# Reading a nanobody interface on a uracil-DNA glycosylase-like protein

A phenylalanine sits just past a proline-alanine loop on our target, a uracil-DNA glycosylase-like domain-containing protein from Actinomycetota. Together with a neighbouring helix, it offers a nanobody a greasy patch edged with polar groups. Every structure and binding outcome here is computed, not measured.

The target: MEDALEQLDTLAARVRACTRCDDLLECRRRAVPGKGHPHTRVMVVSWCPEEADEAGDVPAGAGTVERLAASMPALTGPGRDELYVTGLIKCVPRTGGAVRAPRADEQEHCFEYLSREISITTPHWILTVGEETSRFLLRKLFRDLPHREGESLELRVFDNPAFKVVPVATPEEIAGREAREQKAYRDRLRALAQRMGI

The starting nanobody: EVQLVESGGGVVQPGGSLRLSCVASRITYGIYHMAWYRQTPGNQRDWLATILNRDRKNYADSVKGRFTVSRDNAKNTVYLQMNSLRPEDTALYYCRDLLYGYWGQGTLVTVSS

Predicted structure:
Amino acid sequence: MEDALEQLDTLAARVRACTRCDDLLECRRRAVPGKGHPHTRVMVVSWCPEEADEAGDVPAGAGTVERLAASMPALTGPGRDELYVTGLIKCVPRTGGAVRAPRADEQEHCFEYLSREISITTPHWILTVGEETSRFLLRKLFRDLPHREGESLELRVFDNPAFKVVPVATPEEIAGREAREQKAYRDRLRALAQRMGI
Amino acid sequence: EVQLVESGGGVVQPGGSLRLSCVASRITYGIYHMAWYRQTPGNQRDWLATILNRDRKNYADSVKGRFTVSRDNAKNTVYLQMNSLRPEDTALYYCRDLLYGYWGQGTLVTVSS
């Protein structure tokens, strides 16, 4: 079997060269692959890359993870090197130069890359950042899961024999809460980090 | 879209053996995250065994030592070798793709005298 690092490098090249979504190809500055430890215990999945992610040698969602570390410090320092960080969508979607939400077909097309990232790295834990990321991935990975619209998913653990998926709030949503609620959420994130061994 | 088809079920005496197969068709991503389950009437499906990438394998306590999961990537097939079968192993056996959440239709195993 090929080395996991080699497989991830090959996958990143495929992402960079991807032309599967005509509108994204025309509006993106460059596709942004995931990056991280090839045998990670914890994968962090954001929705789309941010514009800042297009500028450098950073994974999709790097900025989101950096800001989330204010509430979950285990995501920084030595622990950061043990993570795999990626986005569900590997391109910044735009209309007329302005960032837009990705269309459903763009989400479906791009999921192939995330599925391979999961297959190669075999994480024990997948943190899904934000409601859109979480709902999409739970629908894809847990097809039998009953889900009511409006029910909170955050910090619930959804598992199968291969991995656990845990929805987490975006750093922006956390920052918008009252101070008491922010502290309570940070305490829950600290407990989660301990369970994940980071 | 992936389709999973189980086969190899049948009737066997206690202490006997069977080998189940799960063939994945129309696969584009490989069979890297697969599991076997079984179900008796009126109950939920019980997990039995998982085979992940790099042949990482896990088993439920009830079958550990008696059942072995394996994979043949060239044939897009996952196997469940079942030895030392008992009447309580009588069930409908399913394979499942853990990454995409697809199930097969199941194959019946009956263990009886």

That phenylalanine is F163. The nanobody's CDR1 and CDR3 rest against it, while CDR2 reaches the target's loop around T122. Numbering runs sequentially along each chain, not by an antibody scheme. Each mutant is compared with the template, meaning the best design so far, and every swap is in the nanobody.

## 1. What does L98N do in CDR3?

L98N is predicted to bind far worse. In the template, L98 lies against the target's N160, P161 and A162, and its backbone hydrogen-bonds to N160. The mutant has no reliable pose. Asparagine is similar in size but polar, so the proline-alanine surface probably needs a hydrophobic partner.

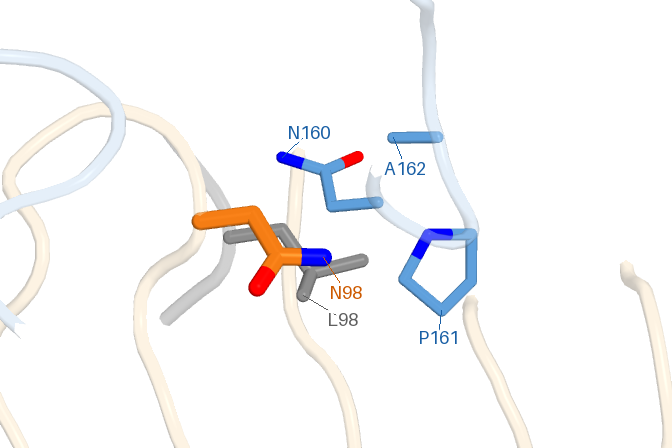
L98N beside the target's N160, P161 and A162, with the old side chain gray, the new one orange and target residues blue. The close-ups each come from a single predicted structure, whose polar contacts are dashed; only those that persist from model to model count as bonds in the text.

## 2. How does R56I fare in CDR2?

R56I is expected to be a stronger binder. The arginine hydrogen-bonds to the target's T122 and H124, whereas isoleucine makes no lasting contact. The contacts don't explain the gain, though they suggest those bonds are dispensable. This mutant becomes the template.

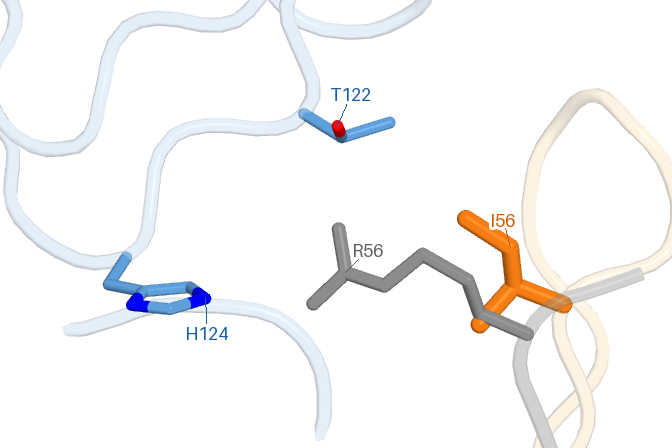
R56I with the target's T122 and H124.

## 3. What comes of G101S/Y102R in CDR3?

The pair is predicted to be advantageous. G101 only grazes the target, but serine nestles against its L141 and R143 and hydrogen-bonds to the R143 backbone. At 102, arginine keeps tyrosine's contact with R143 but trades a hydrogen bond for a nearby like charge. In CDR1, T28 gains a hydrogen bond to the target's E112, and Y29 meets its R116.

The serine's chemistry looks more helpful, but neither swap is tested alone. Both enter the template.

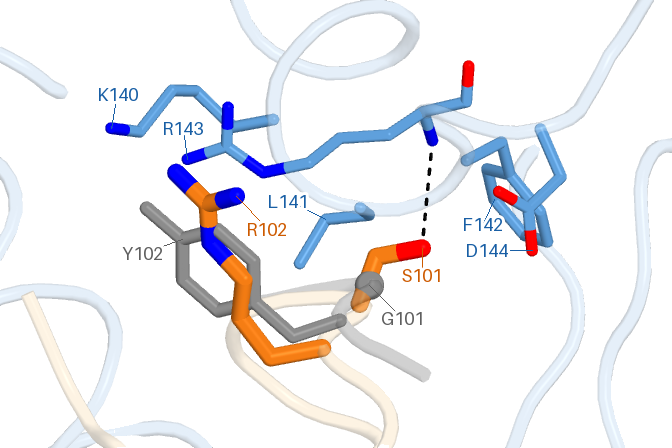
G101S/Y102R alongside the target's K140 through D144.

## 4. What happens with L99Q in CDR3?

L99Q brings a large predicted loss. The leucine sits between the target's helix, at S115 and I118, and F163. With glutamine, no dependable pose emerges. A polar amide is probably a poor substitute against those isoleucine and phenylalanine side chains.

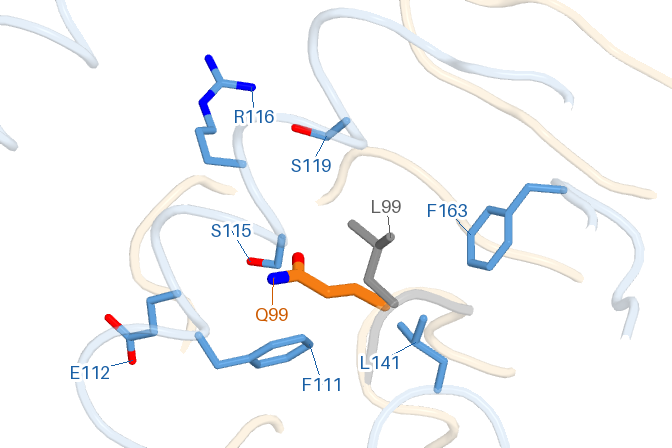
L99Q overlaid on the template's pose, near the target's F111, S115, S119 and F163.

## 5. How does R54I play out in CDR2?

This mutant is expected to be a much weaker binder. R54 leans on the target's H39 and T122, hydrogen-bonding to them and to the I120 backbone. Isoleucine leaves the complex without a convincing pose, plausibly because it has neither the reach nor the hydrogen-bond donors. The same substitution can evidently mean very different things at 54 and 56.

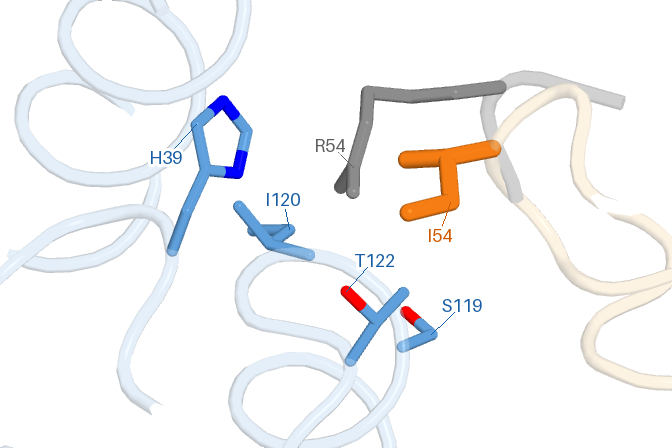
R54I overlaid on the template's pose, with the target's H39, S119, I120 and T122.

## 6. What is the effect of S101Q in CDR3?

S101Q is predicted to be severely damaging. Glutamine still touches the target's L141 and R143, but its hydrogen bond goes to the backbone of L141 instead of R143. Meanwhile the nanobody's L98 loses its hold on the target's N160, and R102 comes away from R143. The longer side chain seems to push CDR3 out of position.

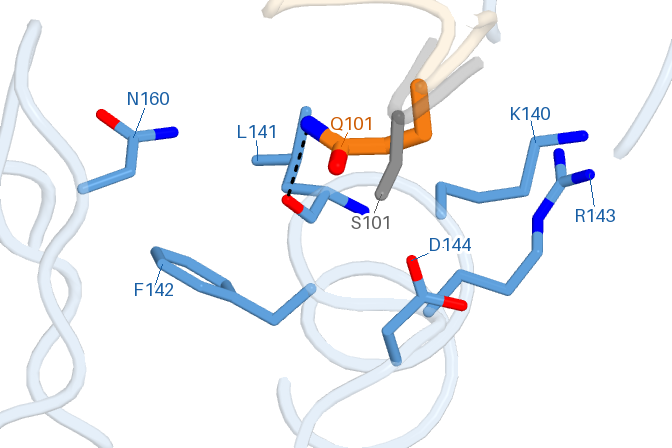
S101Q with the target's K140 through D144 and N160.

## 7. What about Y29F/L52I, in CDR1 and CDR2?

The pair is predicted to be tolerated, with no real change. F29 keeps tyrosine's contacts with the target's E112 and R116 and adds L11, R14 and Y113. Residue 52 moves from the target's A162 to T122, and the nanobody's R54 loses its hydrogen bond to H39. Gains and losses may cancel, or these conservative swaps may simply matter little. The template stays.

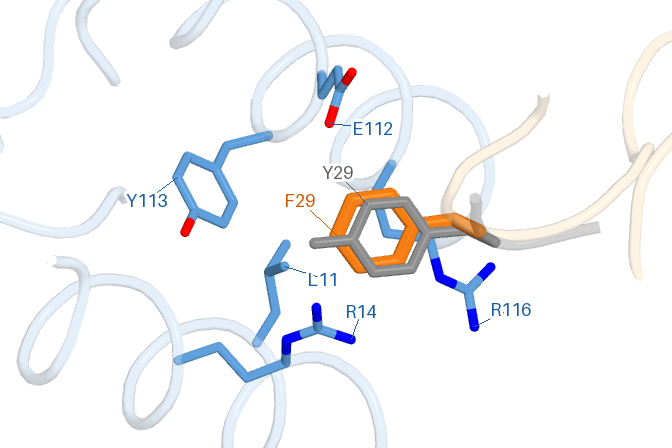
Y29F among the target's L11, R14, E112, Y113 and R116.

## 8. Where does N58S/Y100Q/R102Y lead?

This mutant is predicted to bind about as well as the template. Position 58 in CDR2 has no steady contact either way. In CDR3, Q100 keeps tyrosine's packing against the target's F111 and its hydrogen bond to S115, but loses the backbone bond to R143. Y102 restores a hydrogen bond to R143 and removes the like charge.

The nanobody's Y29 also shifts from the target's E112 toward S115 and S119, while Y32 lets go of R116 and S119. The reshuffle yields no net gain, so none of these swaps is adopted here.

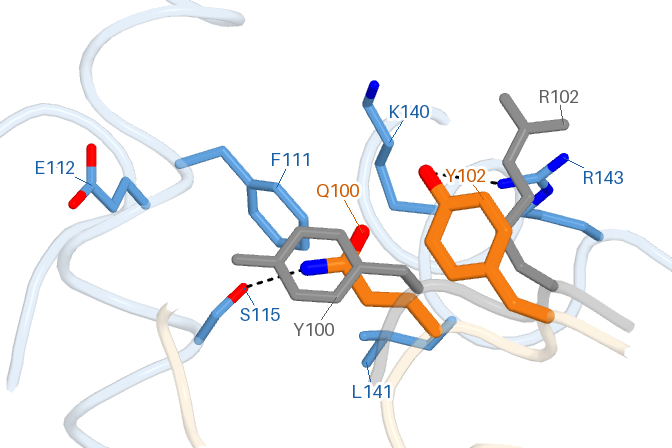
Y100Q and R102Y with the target's F111, E112, S115 and R143.

## 9. How does Y32Q/L98F fare, across CDR1 and CDR3?

Together they give a steep predicted loss. Q32 keeps tyrosine's contact with the target's S119 but not R116. F98 covers the same target loop as leucine and reaches F163, yet lacks the backbone hydrogen bond to N160. The nanobody's L99 loses F163 and its T50 loses P161, though its E1 gains a salt bridge to the target's K140.

The ring may be crowding L99 aside, but Y32Q could share the blame.

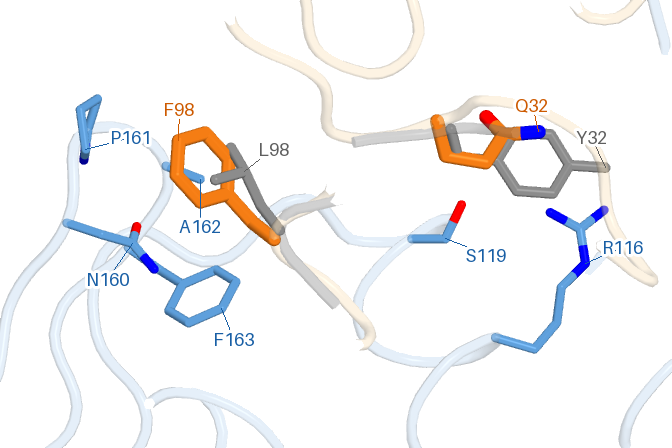
Y32Q/L98F with the target's R116, S119 and N160 through F163.

## 10. What does N53Y do in CDR2?

N53Y is predicted to bind worse. Asparagine hydrogen-bonds to the backbone of the target's S119, near the end of the helix. Tyrosine still touches S119 and extends to the target's Q7, but that bond is gone. A compact polar group probably suits this spot better than extra surface.

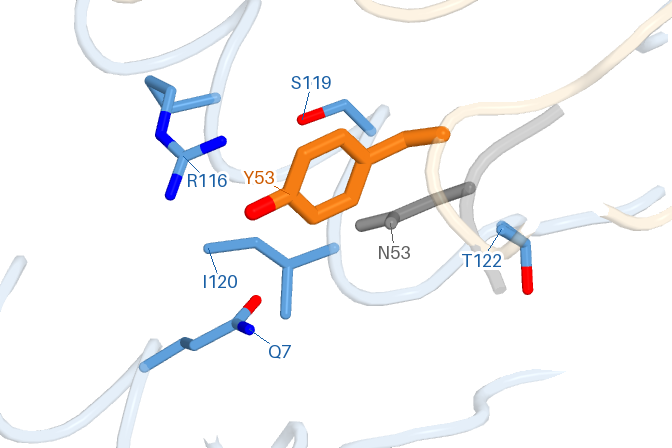
N53Y near the target's Q7, S119 and T122.

## 11. What comes of H33F/N53L/R54S, in CDR1 and CDR2?

The combination is expected to be a far weaker binder. In the template, H33 rests on the target's S119 and F163, N53 bonds to the S119 backbone, and R54 bonds to H39, I120 and T122. The mutant finds no trustworthy pose. Losing these polar groups fits the earlier results at 53 and 54, though no single swap can be blamed.

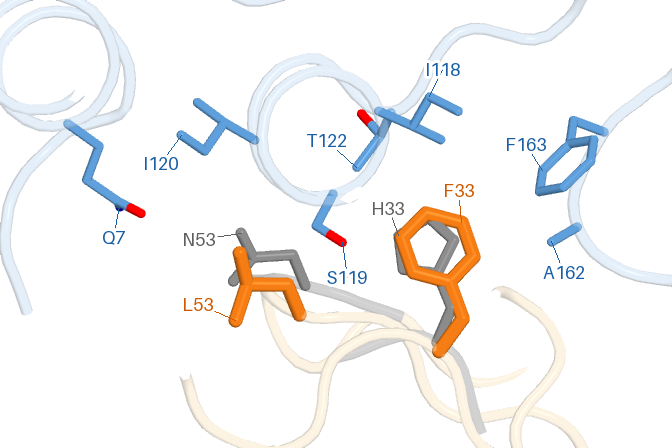
H33F and N53L near the target's I118, S119, T122 and F163.

## 12. What happens with I56R/N58S/Y100Q, in CDR2 and CDR3?

This set is a predicted gain. I56 only brushes the target's T122, whereas the restored arginine hydrogen-bonds to H124. S58 makes no steady contact, and Q100 again holds the target's F111 and S115 without the backbone bond to R143. In CDR1, Y29 gains S115 and a backbone hydrogen bond to S119, and H33 gains I118, while contacts with the target's E112 fade and Y32 leaves R116.

Mutant 8 shares N58S/Y100Q but has I56 and Y102, so the difference lies at 56, 102 or both. Since removing R56 helps in mutant 2, its value may depend on its surroundings. All three swaps join the template.

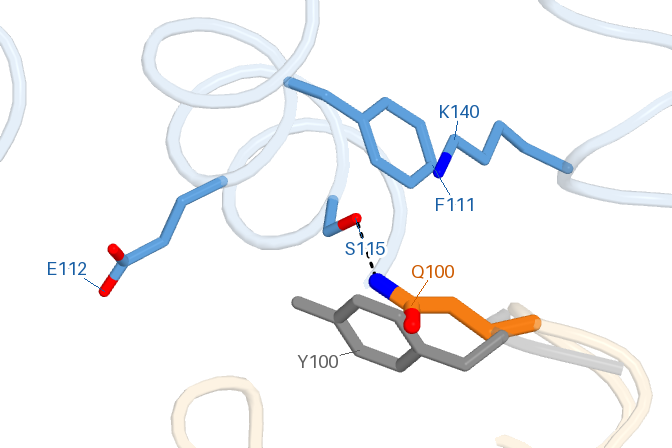
Y100Q with the target's F111, E112, S115 and K140.

## 13. What is the effect of H33F alone in CDR1?

H33F is predicted to be damaging. Phenylalanine keeps histidine's contacts with the target's I118, S119, T122 and F163 and adds A162, but the nanobody's Q100 loses its hydrogen bond to S115. The larger, nonpolar ring may disturb how the neighbouring CDR3 sits.

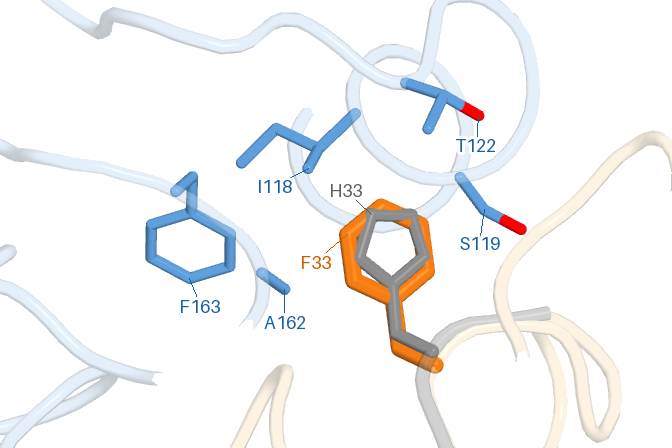
H33F among the target's I118, S119, T122, A162 and F163.

## 14. How does Y29W play out in CDR1?

Y29W is expected to be a weaker binder. Y29 lies on the target's S115 and R116, with a backbone hydrogen bond to S119. Tryptophan keeps R116, but turns toward L11 and R14 and bonds to the E112 backbone. The nanobody's H33 loses I118, and both H33 and L52 lose T122, although R54 and R56 gain bonds to it.

F29 also reaches L11 and R14 in mutant 7 with no net predicted cost, so tryptophan's bulk is the likelier problem.

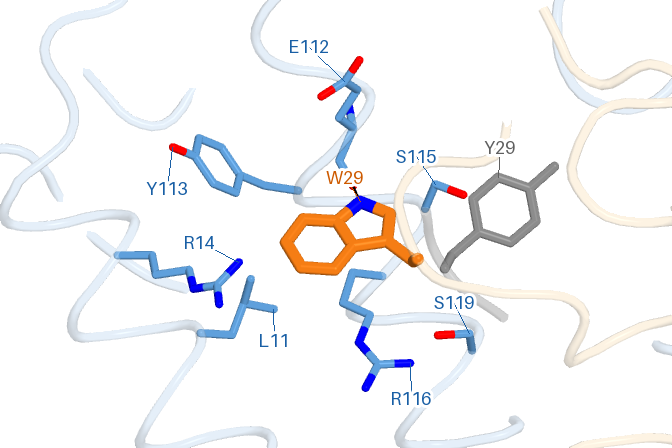
Y29W near the target's L11, R14, E112, S115, R116 and S119.

## 15. What about R56T/S101F, in CDR2 and CDR3?

The pair is predicted to bind much worse. T56 gives up arginine's hydrogen bond to the target's H124, while F101 touches R143 just as serine does. Despite some new contacts along the helix, the nanobody's Y29 loses its bond to S119, and H33 loses I118 and T122. Bulk at 101 would echo S101Q, but R56T may contribute too. The template stays.

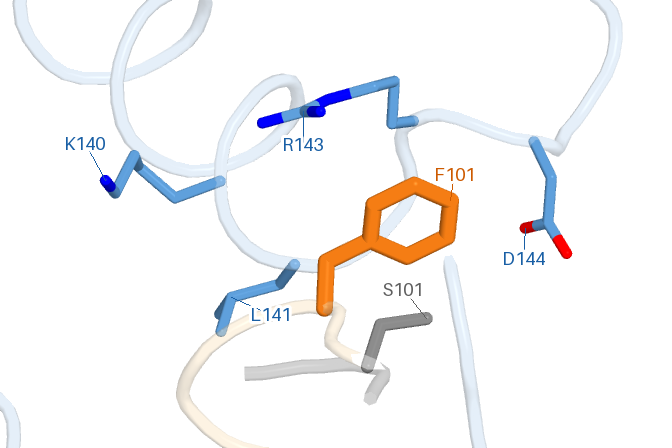
S101F beside the target's K140, L141, R143 and D144.

## What this target wants

The best design is mutant 12, which differs from the start by N58S/Y100Q/G101S/Y102R. It has a confidently modelled interface and is predicted to bind far better than the starting nanobody.

Its sequence: EVQLVESGGGVVQPGGSLRLSCVASRITYGIYHMAWYRQTPGNQRDWLATILNRDRKSYADSVKGRFTVSRDNAKNTVYLQMNSLRPEDTALYYCRDLLQSRWGQGTLVTVSS

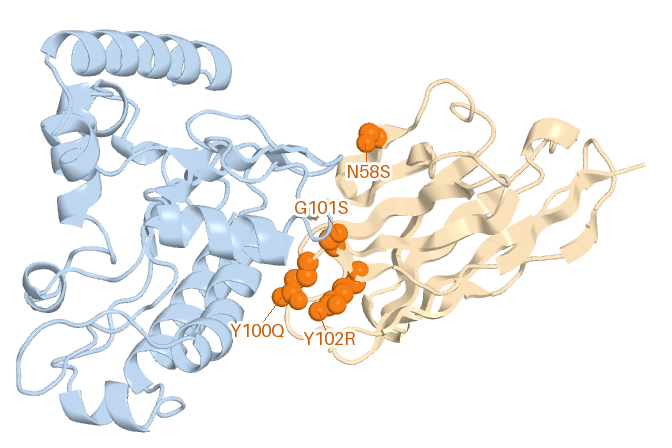
The final complex, with the target pale blue, the nanobody pale orange and side chains that differ from the start as orange spheres.

The predictions favor a hydrophobic centre, with the nanobody's L98 on the target's N160–A162 stretch and L99 against the helix at I118. Around it, they favor histidine at 33 beside the target's F163, a compact hydrogen-bonding residue at 53 for the S119 backbone, and a long donor such as R54 for H39. Tyrosine suits 29, with phenylalanine apparently tolerated, and 101 does best with something small like serine.

There is more freedom at 56, 58, 100 and 102, where the predicted benefits depend on the combination. Tyrosine or glutamine at 100 can each meet the target's F111 and S115.

The predictions argue against polar swaps at 98 and 99, against stripping the hydrogen-bonding groups from 53 and 54, and against added bulk at 29, 33 and 101. On this surface, a larger side chain often finds new contacts while its neighbours lose theirs.